Mutating a nanobody against an IclR-type protein

The target is an HTH iclR-type domain-containing protein from Microbacteriaceae, possibly a single domain of it: MKGNELVWRALADRALEGQRTWRNVADLAYEAGVPSTTAYLALERLESNGTIDRYSRGGLAVVSIDKLLTMLCAWRNLERDTLAWTTREGIGPVLDSKLGPSALGGADAANAILKGRAVADFNEHIVYLPASVNLTTLPAGKEVRVVLMDKRAAKTWSGYSSLAQTYADLFATPGWQSSEFRKALRDSFLRDREWDQEGDVR

The starting nanobody is: EVQLVESGGGLVQPGGSLRLSCTASGMVRLIREMGWYRQAPGNQRELAATILAAGATDYADSVKGRFTISRDKNTVYLQMNSLKPEDTAVYYCHLEKVTSGFIPTNYWGQGTQVTVSS

The site combines a nonpolar patch (target I91, L95, L104, V127 and V144), a loop around S97, and a region around Y160 and K115. The nanobody approaches these with CDR3, CDR1 and CDR2. Numbering runs sequentially along each chain, without an antibody scheme. All structures and outcomes here come from a model, and none has been measured. Every mutation is in the nanobody and is made on the running best, initially the starting sequence.

What does R29→S + V98→I do? Prediction: computed binding goes down sharply. In CDR1, R29 hydrogen-bonds to target S102 and the backbone of S97 and G100, while V98 in CDR3 rests on target L104. Serine may be too short to replace arginine, but the mutant has no reliable pose and either change could be responsible.

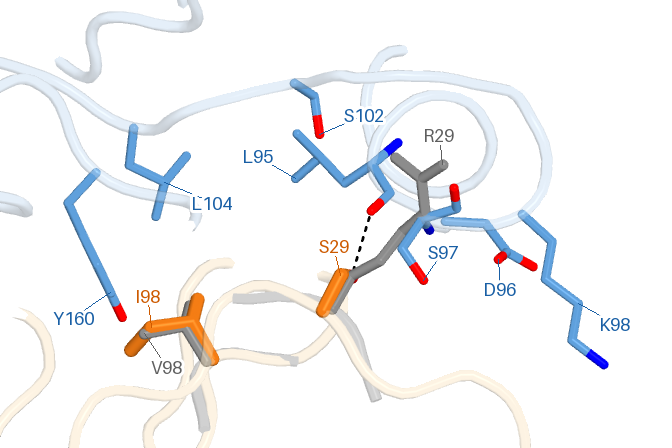
R29→S + V98→I near target S97, S102 and L104, with old side chains gray, new ones orange and target residues blue. Each close-up shows one of several predicted models, with close polar atoms joined by dashes; the description keeps to bonds found in a majority of the models.

How does L30→V + D58→Q fare? Prediction: it ranks far lower, with no dependable placement on the target. L30 in CDR1 lies against target L104 and G159, and its backbone hydrogen-bonds to Y160. Valine may underfill that space, although the change at D58, a CDR2 residue with no steady contact, could also matter.

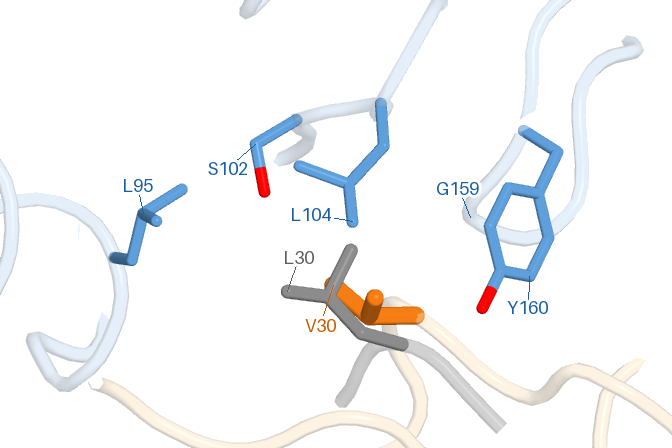
L30→V beside target L104, G159 and Y160.

What about I31→D + D58→G? Prediction: the pair is very damaging, and the model cannot settle on a complex. I31 in CDR1 only grazes target Y160 and D58 has no lasting contact, so the interface does not explain the result.

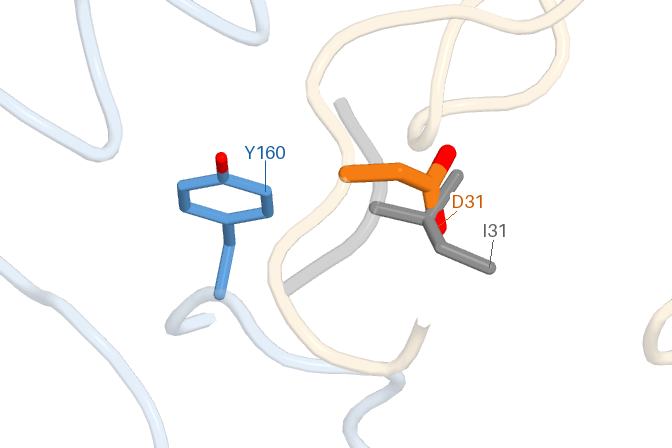
I31→D near target Y160.

What follows from R29→G + G101→L? Prediction: this design is far less likely to bind and has no trustworthy pose. Glycine removes R29's hydrogen-bonding side chain. Leucine might also crowd CDR3, where the backbone of G101 bonds to target R88.

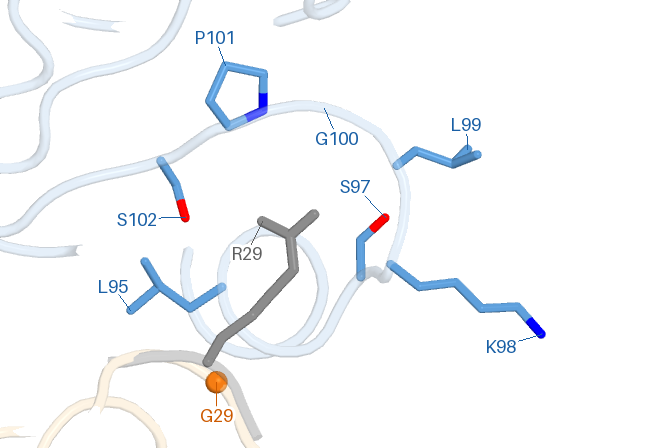
R29→G, overlaid on the earlier pose, near target S97, G100 and S102.

And R29→I alone? Prediction: it strongly destabilizes the complex, leaving the pose uncertain. Isoleucine cannot make side-chain hydrogen bonds to target S97, G100 or S102, which suggests that the starting design leans on those bonds.

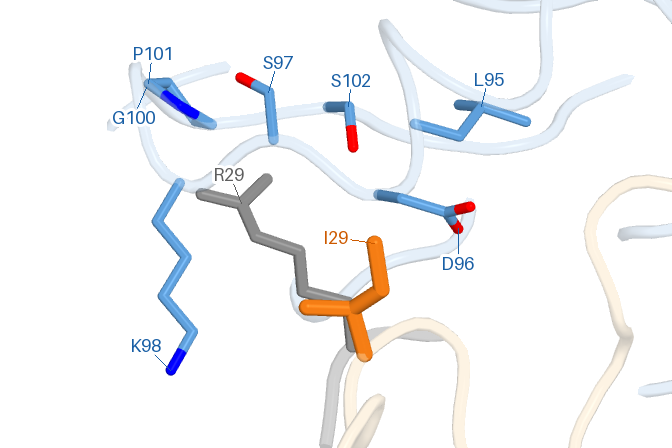
R29→I beside target S97, G100 and S102.

What happens with L30→Y + F102→H? Prediction: computed binding goes down. Y30 adds packing on target L95 and a hydrogen bond to S102. In CDR3, however, F102 touches target R88, I91, L95, L104, H125, V127 and V144, and the more polar histidine keeps only H125. That loss probably outweighs any gain, and the nanobody's R32 also leaves target Y160.

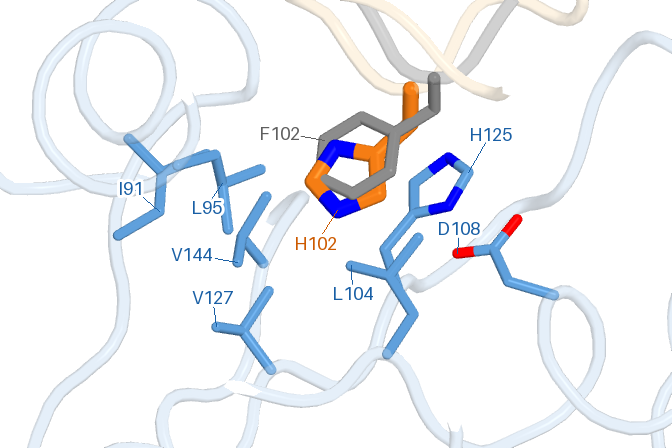
F102→H among target I91, L95, L104 and H125.

Where does L52→F + F102→G land? Prediction: far below the running best, without a credible pose. L52 in CDR2 leans on target K115, and a ring may fit differently there. The likelier cause is glycine at 102, which has no side chain to cover the nonpolar patch.

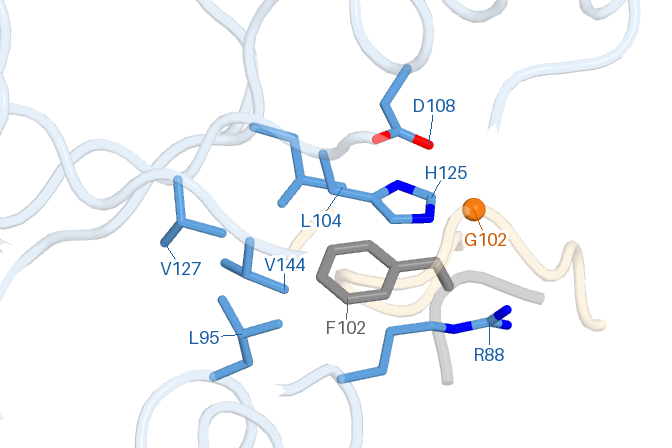
F102→G, overlaid on the earlier pose, near target L95, L104 and V127.

What comes of A54→Y + V98→T? Prediction: the design ranks higher and becomes the running best. A54 in CDR2 has no steady contact, whereas tyrosine reaches target I113, Y160 and S162 and hydrogen-bonds to the backbone of Y160, S161 and S162. T98 keeps valine's contact with L104 and adds a hydrogen bond to Y160. Nearby, the nanobody's S100 gains target L95, while A53 loses Y160. Both mutations plausibly contribute.

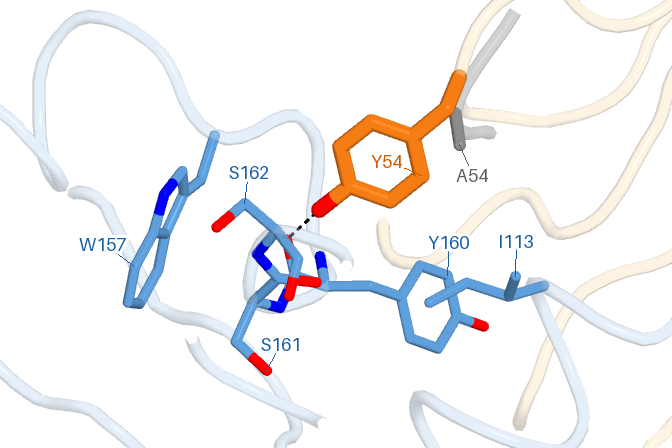
A54→Y beside target I113, Y160, S161 and S162.

How about T50→Q + S100→N? Prediction: this design is less likely to bind. In CDR2, Q50 packs against target K115, which threonine only brushes. In CDR3, N100 keeps serine's contact with target G92 and hydrogen bond to D96, but trades packing on L95 for D96. Losing that nonpolar contact may be the cost.

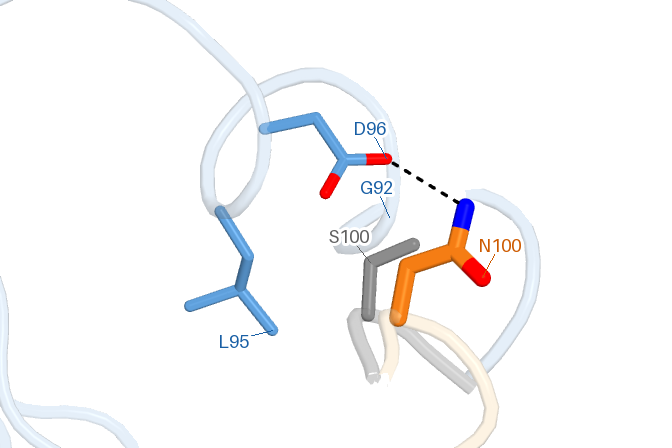
S100→N near target G92, L95 and D96.

What does L30→F change? Prediction: it stabilizes the complex and is carried forward. Phenylalanine keeps leucine's contacts with target L104, G159 and Y160 and extends to L95, S102 and A103, apparently filling the space better. A53 regains target Y160, though Y54 loses its bond to that residue's backbone.

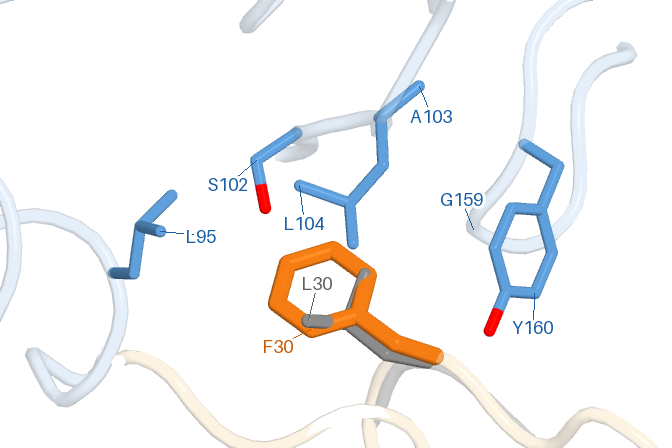
L30→F among target L95, A103, L104 and Y160.

What is the effect of Y54→F? Prediction: computed binding is about level, and Y54 stays. Phenylalanine gives up the hydrogen bond to target S161's backbone but packs on I113, Y160, S161 and S162. The ring seems to matter more than the hydroxyl.

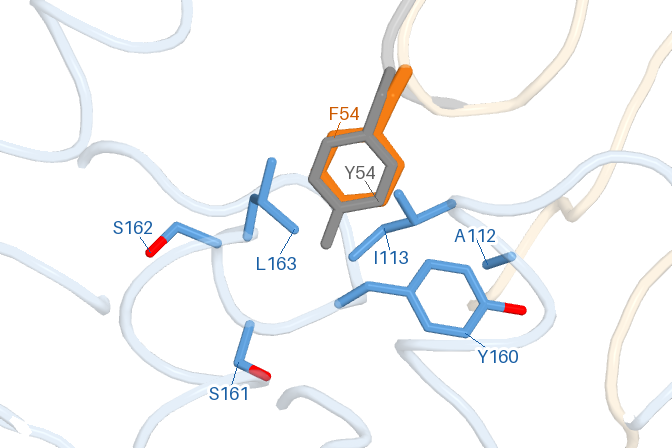
Y54→F beside target I113, Y160 and S162.

How does Y54→D + F102→L compare? Prediction: it ranks lower. Aspartate loses the ring's packing and only skims target I113. L102 holds I91, L104 and H125 and bonds to R88 through its backbone, but misses L95, V127 and V144. R29's bond to target S97 and S100's contact with L95 also go. Both smaller side chains probably leave useful surface uncovered.

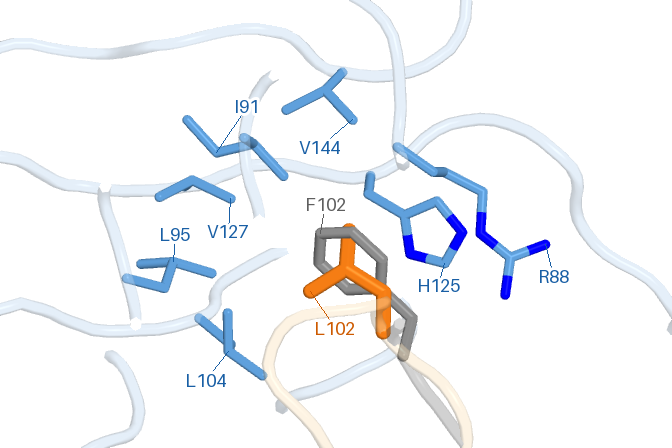
F102→L among target I91, L104, H125 and V127.

What about S100→Y? Prediction: the mutation is damaging. Tyrosine packs on target G92, L95 and D96 but loses serine's hydrogen bond to D96. Added bulk apparently does not make up for a small, well-placed hydroxyl.

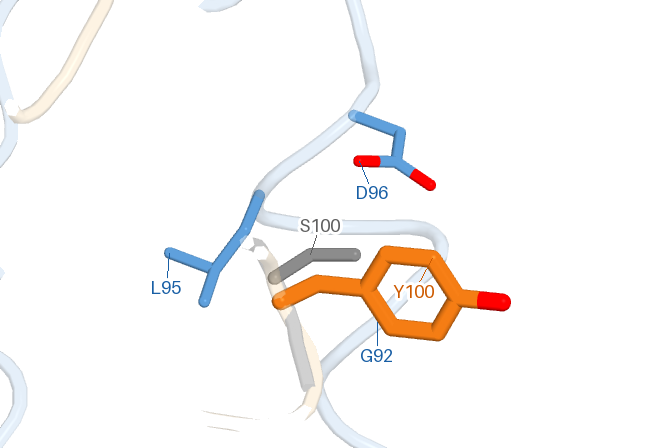
S100→Y beside target G92, L95 and D96.

What does L52→N + Y54→W do? Prediction: computed binding goes up, making this the running best. N52 gives up leucine's contact with target K115. Tryptophan keeps tyrosine's contacts, including the bond to S161's backbone, and adds A109, A112 and L163. R32 also gains a hydrogen bond to target N111's backbone. The broader ring is the likely benefit, though it is not tested alone.

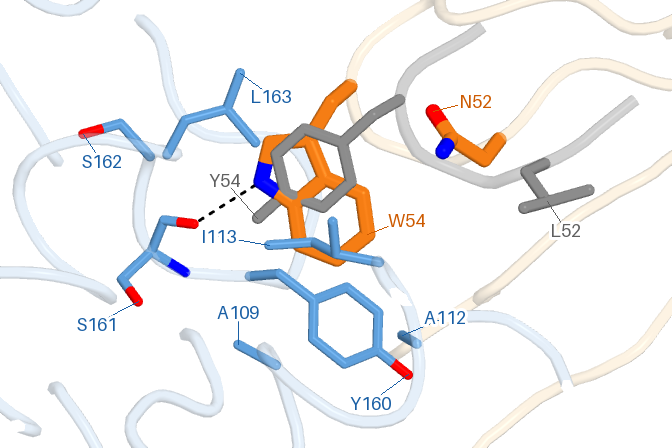
L52→N + Y54→W near target A109, A112, I113 and L163.

How does R29→A + F102→K turn out? Prediction: it is much less likely to bind, and no pose is convincing. Alanine removes the side chain that bonds to target S97. Lysine brings a positive charge to the nonpolar patch, close to target R88, and is probably the larger problem.

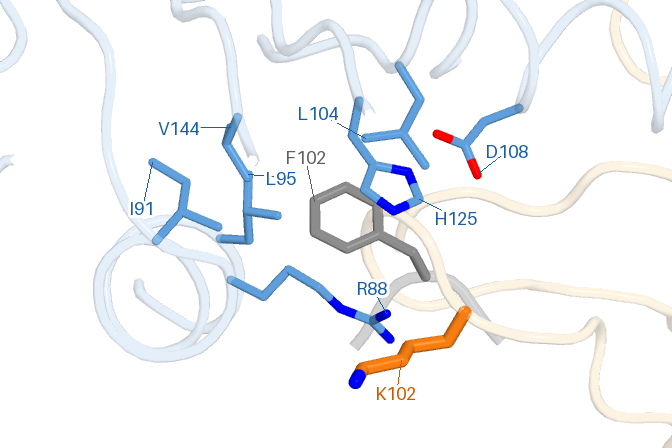
F102→K, overlaid on the earlier pose, near target R88, I91 and L104.

And R29→T + G101→S? Prediction: the pair is tolerated, with little change, and is not kept. T29 loses the bond to target S97 and just brushes L95, while S101 loses the backbone bond to R88. R29 is down to one hydrogen bond in the running best, so the stronger contacts elsewhere may have made it less important.

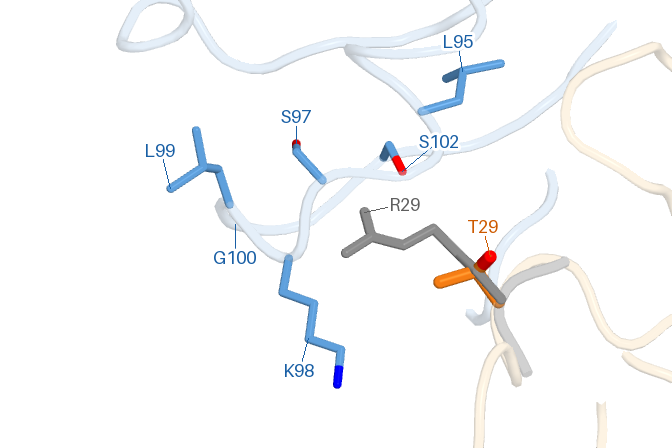
R29→T near target L95, S97 and S102.

What results from R29→F + A53→I? Prediction: the complex is destabilized. F29 exchanges the bond to target S97 for packing on K98. I53 touches Y160 just as alanine does, but neighboring W54 loses target A109, S162 and its bond to S161. The bulkier isoleucine may be nudging the tryptophan out of place.

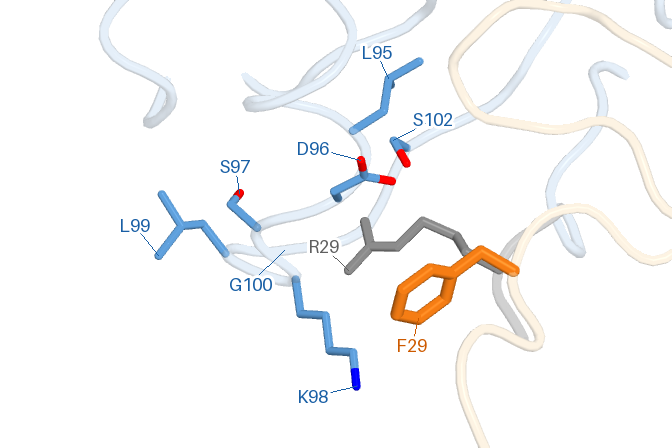
R29→F beside target S97 and K98.

What happens with R32→I + F102→H? Prediction: computed binding drops steeply. In CDR1, I32 keeps target A112 and Y160 but loses arginine's packing and hydrogen bond with N111. H102 bonds to target D108 and H125 yet abandons the nonpolar patch, and W54 loses S162. The new polar bonds seem poor compensation for these losses.

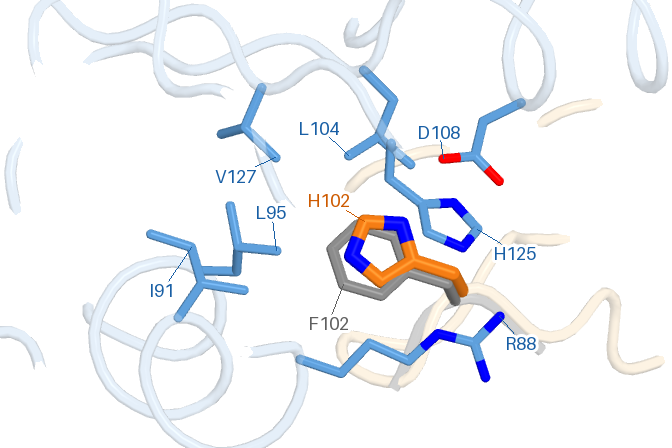
F102→H near target L104, D108 and H125.

The best design overall carries L30→F + L52→N + A54→W + V98→T. It ranks far above the start, with a confidently predicted interface: EVQLVESGGGLVQPGGSLRLSCTASGMVRFIREMGWYRQAPGNQRELAATINAWGATDYADSVKGRFTISRDKNTVYLQMNSLKPEDTAVYYCHLEKTTSGFIPTNYWGQGTQVTVSS

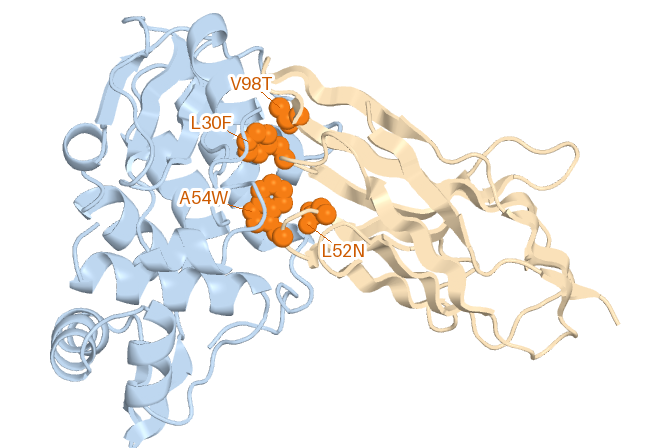
The final complex, with the target pale blue, the nanobody pale orange and side chains that differ from the start as orange spheres.

For this target, the predictions favor three aromatic anchors on the nanobody. F102 covers the patch around target I91, L95, L104, V127 and V144. F30 fits against L95, L104 and Y160. Position 54 suits a ring against I113 and Y160, with tryptophan also reaching A109, A112 and L163.

Around these, the model favors well-placed polar groups: S100 bonding to target D96, T98 to Y160 and R32 to the backbone of N111, with E33 forming a salt bridge to K115. Arginine is the safe choice at 29, although threonine is tolerated once the other anchors are present.

The predictions argue against a larger residue at 100 and, less directly, against bulk at 53 or small side chains at 30 and 54. Every design that replaces F102 also ranks lower. Each has a second mutation, but together they suggest keeping smaller, polar and charged side chains out of that patch.